Biochemist: A phenylalanine juts from a helix at the binding site of our target, a response regulator receiver domain-containing protein from Rhizobiaceae. The binder is a nanobody, numbered sequentially rather than by an antibody scheme.

The target is: MNNFRQKTVLVVEDEALIRFAVMDALEDAGYAVIEASSVLEAIGQLGQHEEIDLLITDVDMPGVLNGIDLARMVAECAPRISIIVSSARSVKEDLPASVYFLPKPCSAAGLLSTVGTMLKARGHADGEIRRQRA

The starting nanobody is: QLQLQESGPGLVKPSETLSLTCTVSGGPVVTTSSYNGWIRQPPGKGLEWIGHISYYGKTRYEPSLENRVTISVDTSKNQFSLKLSSVTAADTAVYYCARADSETGTAHRGQGTLVTVSS

In silico complex, binder last:
């Protein structure tokens, strides 16, 4: 059964326990969650999943591309996707204006608040109108 | 400050069960935000996530290990544990216990303990 009003979040984080802690928090808040442990895997997920509404990515991950590269690519190629970049390093000036910078460490509550605000600003009309129409 | 220490046998025979314990000090093993788990590093390879147990009791395991792995918590001893059954030489690795805290977004890792599976 498809839940077309449920928002889907792609979480890109190379540290497994942090990634799953974030996934669990998002799932408990009612989001569908897709995971990736690298930029390359994230690009694969984006190609396979048109339903992704929001991307959360680290900056520093193994591989040739980093999370800033991923954020720039998604901001350019899929502007409907909200983007959060999370880093212990101050990288906000390297990011497109449309990308939200979230400093690490960040609590699950802080992350959920940010996700909720960004998705309400972009998708509130779609989800609420469809729910009421049913 | 929170510290994690692995303990258990360093040598396990093939087909037996690898059993490790992580003792948590400087704070409770379970909080309202804790994720406790295990990772390993086989010789010459990268870190591999084994699994974890969340503060509300949900477990998640690496799919290739799922049928052989159990992670549990003993709050009376302030410990969490790993059991990996039916081991082979491929399970030889340095095993680390690890802890993430979703309230602070931070993680901790033990020093690691080498477990050798030898026939």
């Amino acid at each position: 059964m498809n839940n077309f009003r449920q928002k889907t979040v792609l979480v890109v984080e190379d540290e497994a326990l942090i990634r799953f802690a974030v996934m669990d928090a998002l799932e408990d808040a009612g989001y569908a969650v897709i995971e990736a442990s690298s930029v390359l895997e994230a690009i694969g997920q984006l190609g396979q999943h048109e339903e992704i509404d929001l991307l959360i990515t680290d900056v520093d991950m193994p591989g040739v591309l980093n999370g800033i590269d991923l954020a720039r690519m998604v901001a350019e190629c899929a502007p409907r996707i909200s983007i959060i970049v999370s880093s212990a390093r101050s990288v906000k000036e390297d990011l497109p204006a449309s990308v939200y910078f979230l400093p690490k460490p960040c609590s699950a509550a802080g992350l959920l608040s940010t996700v909720g605000t960004m998705l309400k600003a972009r998708g509130h009309a779609d989800g609420e109108i469809r729910r009421q129409r049913a | 400050q929170l510290q994690l220490q692995e303990s258990g046998p360093g040598l396990v025979k093939p087909s037996e069960t690898l059993s490790l314990t992580c003792t948590v000090s400087g704070g409770p093993v379970v909080t309202t935000s804790s994720y406790n788990g295990w990772i390993r590093q086989p010789p010459g390879k990268g870190l591999e996530w084994i699994g974890h147990i969340s503060y509300y009791g949900k477990t998640r395991y690496e799919p290739s290990l799922e049928n052989r792995v159990t992670i549990s918590v003993d709050t009376s001893k302030n410990q969490f544990s790993l059991k990996l059954s039916s081991v082979t030489a491929a399970d030889t690795a340095v095993y680390y216990c690890a802890r993430a805290d979703s309230e602070t977004g931070t993680a901790h890792r033990g020093q690691g303990t080498l477990v050798t599976v030898s026939s």

Structural biologist: All structures and binding effects here come from computer modelling, not measurement.

Biochemist: What does S102Y do in CDR3?

Structural biologist: Ser102 shares a backbone hydrogen bond with target Ala108. Tyrosine is predicted to weaken binding, and no reliable pose emerges. Its ring may be too bulky where the backbones meet.

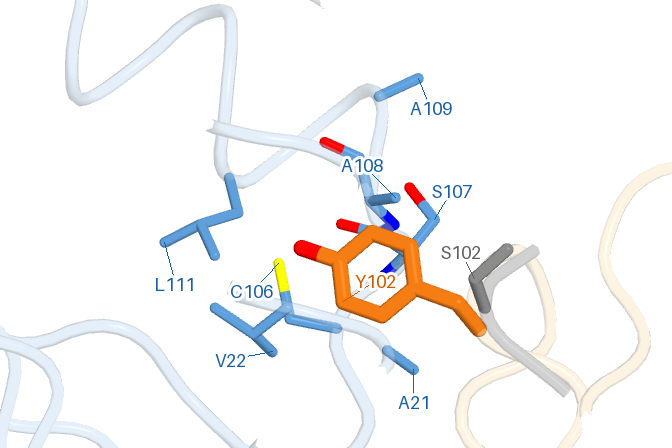
S102Y is overlaid on the earlier pose near target Cys106 and Ala108, with the old side chain gray, the new one orange and target residues blue. Dashes in these pictures mark polar contacts in a single prediction; the text counts only contacts that most of the models share.

Biochemist: And R60I+T104S+G105H?

Structural biologist: Arg60 in CDR2 lies against target Phe20 and forms a salt bridge with Asp24, while CDR3's Thr104 and Gly105 graze the target's Pro105 loop. This candidate underperforms badly in silico and cannot be placed with confidence. Losing the arginine could matter, but no substitution is isolated.

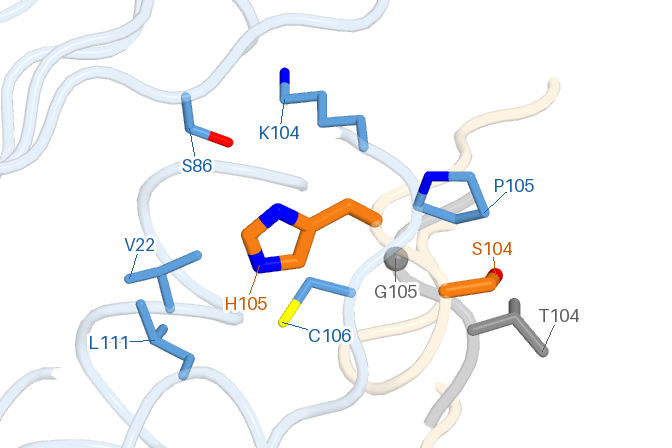
G105H and T104S are shown near target Pro105 and Cys106.

Biochemist: What about Y35L in CDR1?

Structural biologist: Tyr35 rests on Ala21 and Asp24 of the target helix. Leucine is predicted to weaken binding greatly, leaving the pose uncertain. A branched side chain may cover this surface less well than a flat ring.

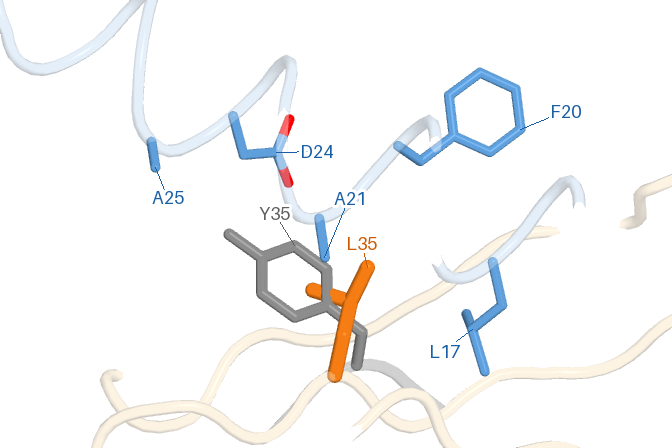
Y35L appears beside target Phe20, Ala21 and Asp24.

Biochemist: K58N, in CDR2?

Structural biologist: Lys58 has no stable target contact here. Predicted binding is essentially unchanged, probably because asparagine finds no partner either. The starting design remains the current lead.

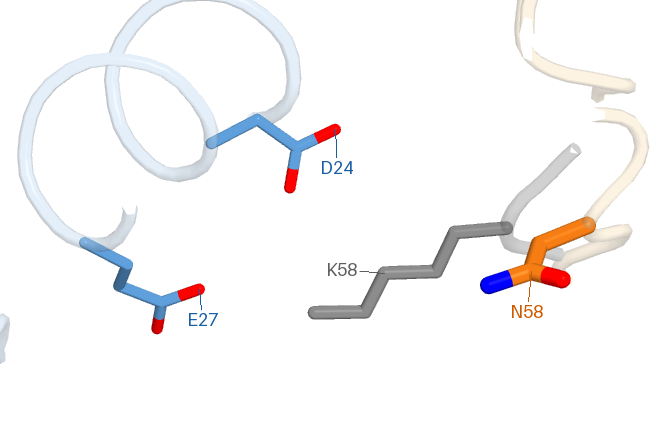
K58N is drawn with target Asp24 and Glu27.

Biochemist: How does Y35E fare?

Structural biologist: An acid replaces the ring lying on target Ala21 and Asp24. It underperforms severely in silico, with no dependable pose. Repulsion from that aspartate may compound the loss of the ring.

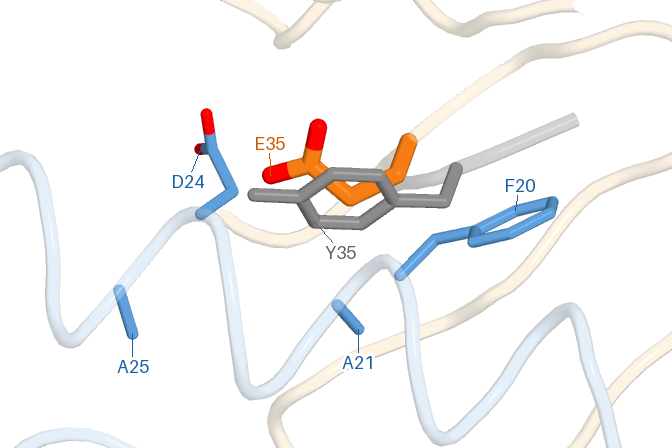
Y35E is shown with target Ala21 and Asp24.

Biochemist: And Y35M?

Structural biologist: Methionine offers that same patch a flexible, nonpolar chain. It too is predicted to weaken binding sharply, and its placement is unresolved. Hydrophobicity alone seems insufficient there.

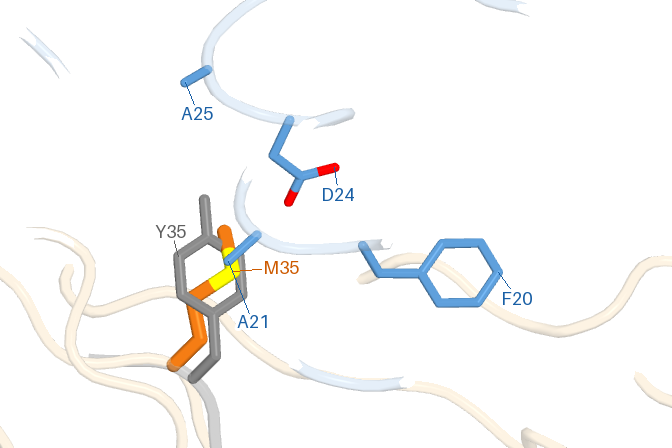
Y35M appears near target Phe20, Ala21 and Asp24.

Biochemist: What happens with A107I in CDR3?

Structural biologist: Ala107 touches target Ile18. The candidate outperforms the start in silico and becomes the current lead. Ile107 reaches target Glu15 and Leu17, plausibly burying more surface. Elsewhere, the binder's His52 and Tyr56 now hydrogen-bond to target Asp24 and Asp28 respectively, while Ser102 loses its backbone bond, so the benefit may not be purely local.

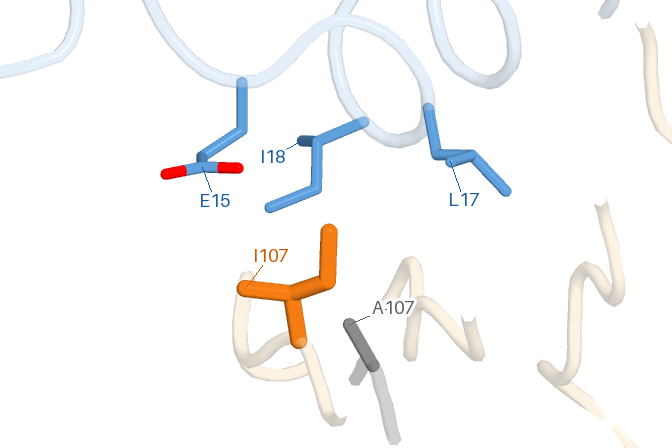
A107I is drawn with target Glu15, Leu17 and Ile18.

Biochemist: On that background, H52Y+R60V+E103W?

Structural biologist: His52 in CDR2 contacts target Leu17, Phe20 and Asp24. Arg60 lies on target Phe20 and pairs with Asp24 and Glu27, and CDR3's Glu103 bonds backbone to backbone with target Cys106. Replacing them is predicted to weaken binding greatly. No trustworthy pose results, perhaps because several anchors are disturbed together.

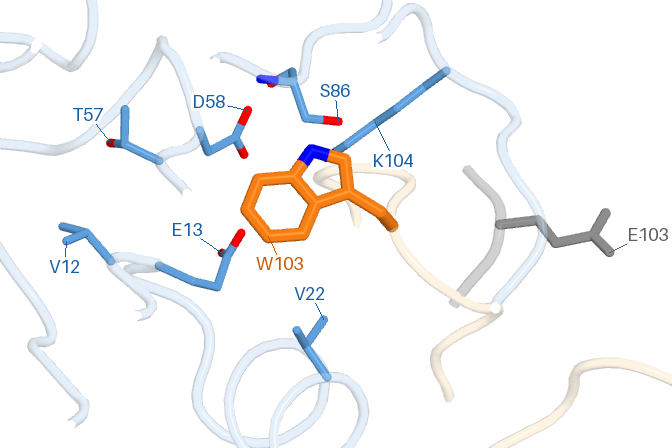
E103W is overlaid on the earlier pose near target Glu13, Asp58 and Lys104.

Biochemist: P28F+Y56R+K58R?

Structural biologist: Pro28 in CDR1 has no lasting contact, Tyr56 bonds to target Asp28, and Lys58 meets target Asp24 and Asp28. In silico, the combination underperforms. Phe28 finds no partner, Arg58 keeps the salt bridge to target Asp28, and Arg56 only brushes that acid. Losing the hydrogen bond from Tyr56, along with Glu103's backbone bond, may contribute, although Ser102's returns.

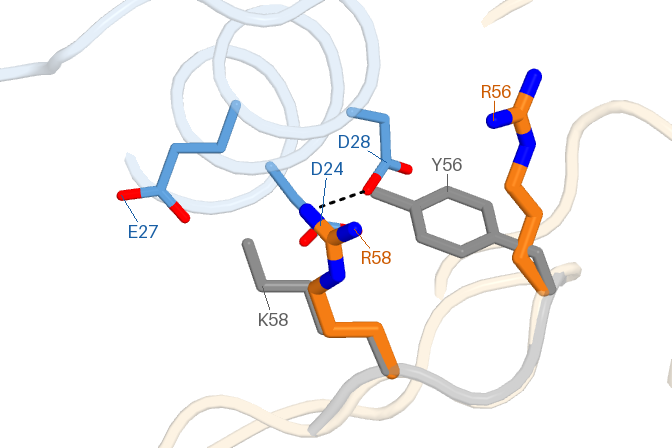
K58R and Y56R appear near target Asp24 and Asp28, with the old binder overlaid on the new pose.

Biochemist: How about N36L+R60Q+E103T?

Structural biologist: Asn36 in CDR1 lacks a steady partner, whereas Arg60 holds the target helix and Glu103 the target's Cys106 loop. This candidate underperforms heavily in silico, without a settled pose. Arginine loss is again a suspect, though the other substitutions could be responsible.

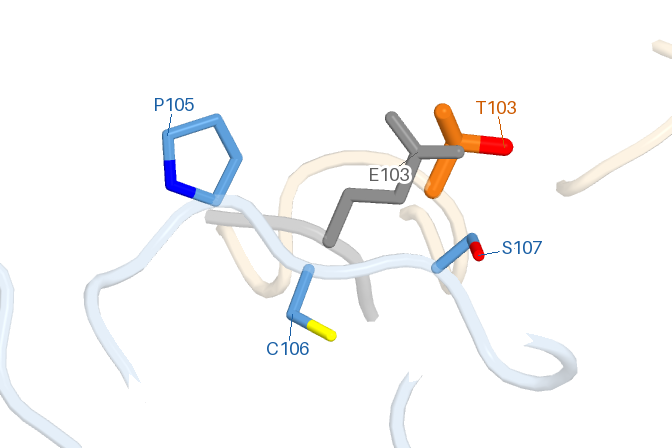
E103T is shown beside target Pro105, Cys106 and Ser107.

Biochemist: What of I107Y?

Structural biologist: Ile107 sits against target Glu15 and Leu17. Tyrosine performs about equally in silico, so isoleucine stays. Tyr107 hydrogen-bonds to target Glu15 and touches Ile18, but losses elsewhere, including His52's bond to target Asp24, may offset that.

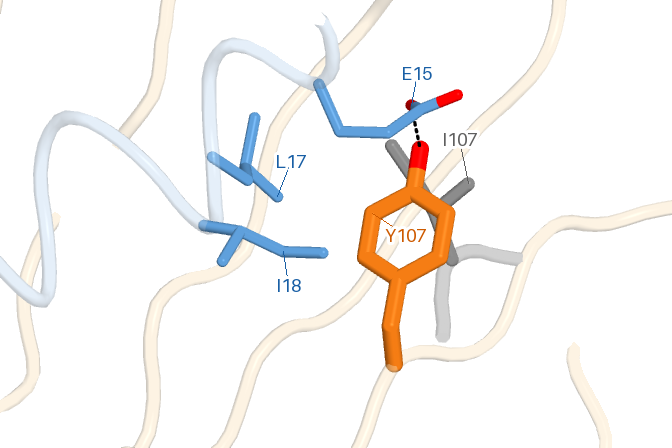
I107Y is drawn with target Glu15, Leu17 and Ile18.

Biochemist: And G37W+G105Y+T106K?

Structural biologist: Gly37 in CDR1 skims target Leu17, while Gly105 and Thr106 skim target Ile18. These substitutions are predicted to weaken binding drastically. The pose is uncertain, but there may be no room for so much bulk.

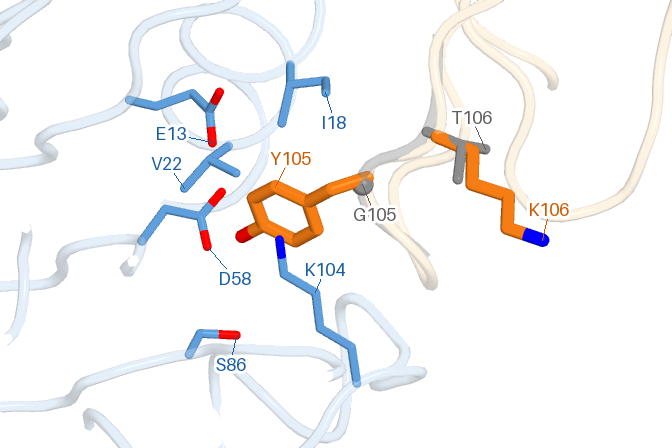
G105Y and T106K are overlaid on the earlier pose near target Ile18 and Lys104.

Biochemist: What does S54D+Y56R+I107Y give?

Structural biologist: Ser54 in CDR2 has no stable contact, Tyr56 bonds to target Asp28, and Ile107 covers target Glu15 and Leu17. The set is predicted to strengthen binding, making it the current lead. Arg56 forms a salt bridge with target Asp24, although Asp54 brings a like charge close by. Tyr107 bonds to target Glu15 and covers Leu17 and Ile18. Tyr35 gains a hydrogen bond to target Asp24, and Ser102 regains its backbone bond. Since I107Y alone is neutral, the gain seems to need at least one companion substitution.

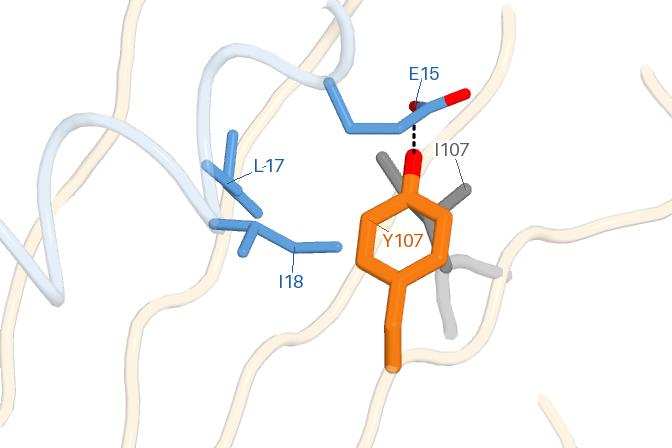
I107Y appears among target Glu15, Leu17 and Ile18.

Biochemist: Then Y35F?

Structural biologist: This removes the hydroxyl from a tyrosine that touches target Ala21 and bonds to Asp24. Predicted binding holds level, and the current lead keeps tyrosine. Phe35 spreads over target Leu17, Phe20, Ala21 and Asp24. Given the earlier leucine, glutamate and methionine results, the ring seems to matter more than the hydroxyl.

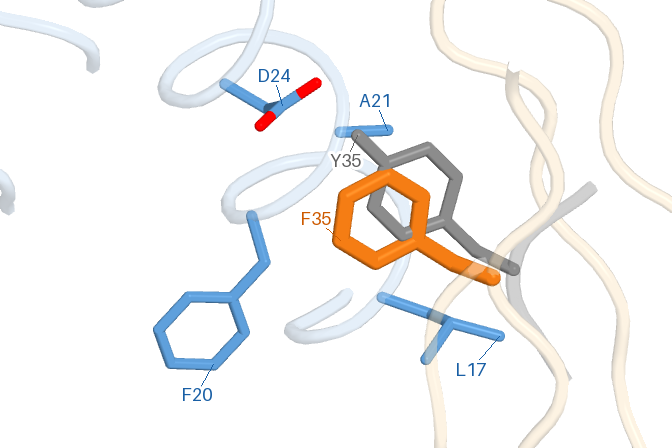
Y35F is shown with target Leu17, Phe20, Ala21 and Asp24.

Biochemist: Y55H+R56N+A100N?

Structural biologist: Tyr55 in CDR2 grazes target Asp28, Arg56 pairs with target Asp24, and Ala100 in CDR3 touches target Leu17. The candidate underperforms in silico. His55 and Asn56 make no steady contact, while Asn100 meets target Leu17 and Ile18. Placing a polar amide against nonpolar residues could be costly, as could the lost CDR2 contacts.

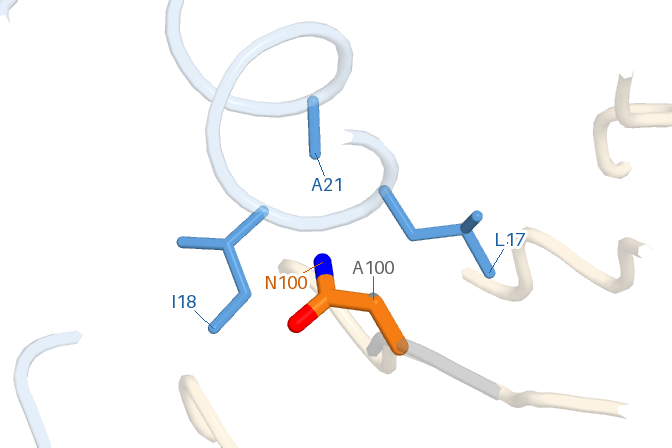
A100N is drawn near target Leu17, Ile18 and Ala21.

Biochemist: What about N36P+R60Q+Y107H?

Structural biologist: Asn36 brushes target Leu17, Arg60 engages target Phe20 and Asp24, and Tyr107 covers the patch around target Glu15. Together the substitutions are predicted to weaken binding severely, with no credible pose. Proline might distort the backbone beside Tyr35, and the others may sacrifice packing.

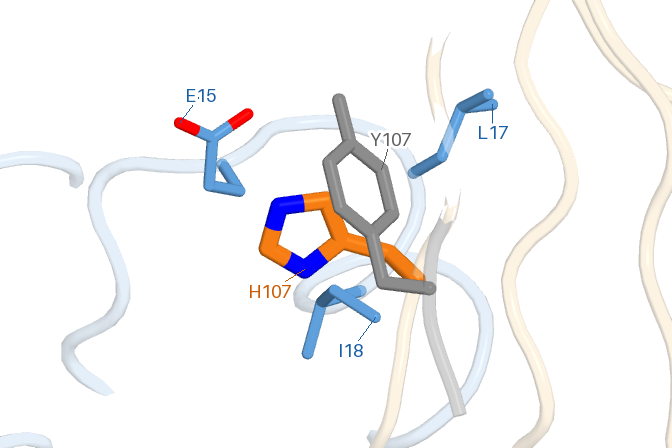
Y107H appears beside target Glu15, Leu17 and Ile18.

Biochemist: And E103S+T104E+Y107I?

Structural biologist: Glu103 and Thr104 only graze the loop around target Ser107, while Tyr107 bonds to target Glu15. This one underperforms the current lead in silico. Ser103 and Glu104 remain peripheral, and Ile107 touches target Glu15 and Ile18 without the hydrogen bond. That loss may count, but isoleucine and tyrosine tie on the earlier background, so the cause is unclear.

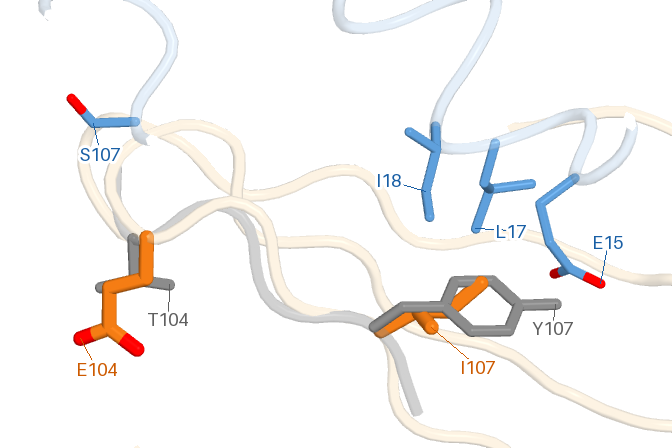
Y107I and T104E are shown with target Glu15, Ile18 and Ser107.

Biochemist: How does D54I fare?

Structural biologist: Asp54 sits near another negative charge, target Asp24. Isoleucine is predicted to strengthen binding and is kept. It makes no steady contact itself, so relief of repulsion is the likely reason. Tyr35 adds packing against target Phe20, while Arg56 loses its salt bridge.

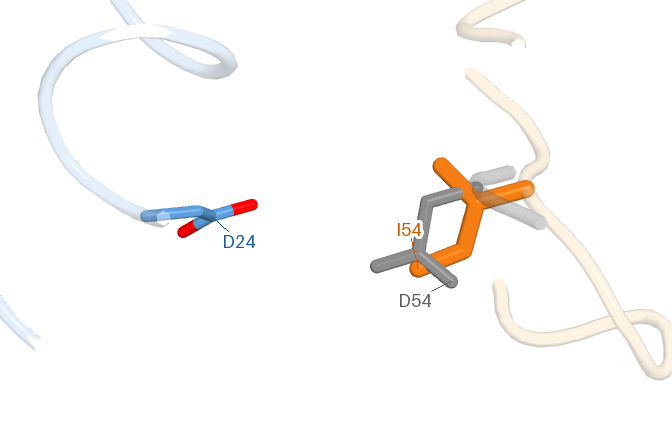
D54I is drawn with target Asp24.

Biochemist: Which candidate is best overall?

Structural biologist: The one carrying S54I+Y56R+A107Y relative to the start, which it far outperforms in silico, with a confidently predicted interface.

Its sequence is: QLQLQESGPGLVKPSETLSLTCTVSGGPVVTTSSYNGWIRQPPGKGLEWIGHIIYRGKTRYEPSLENRVTISVDTSKNQFSLKLSSVTAADTAVYYCARADSETGTYHRGQGTLVTVSS

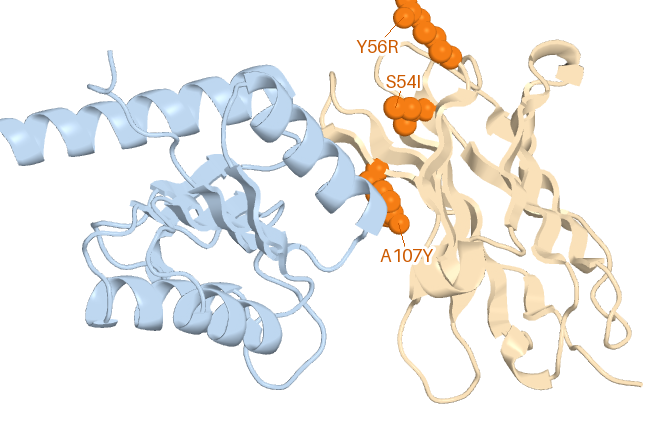
The whole complex shows the target in pale blue and the binder in pale orange, with side chains that differ from the start as orange spheres.

Biochemist: So what does this target want from a binder?

Structural biologist: The predictions favor covering the target's helical face, from Ala16 to Asp24, with an aromatic ring at binder position 35, supported by framework Trp49, His52, Ala100 and Arg60. That arginine ends up simply lying against target Phe20, and every candidate replacing it underperforms badly in silico, though always with other substitutions present.

They also favor a large side chain at binder position 107, tyrosine in the best design, over target Glu15 and Ile18. Framework Arg109 pairs with that glutamate, and Ser102 bonds through its backbone to target Ala108. They argue against leucine, methionine or glutamate at binder position 35, an acid at 54, tyrosine at 102 and, less certainly, added bulk at Gly37 and Gly105.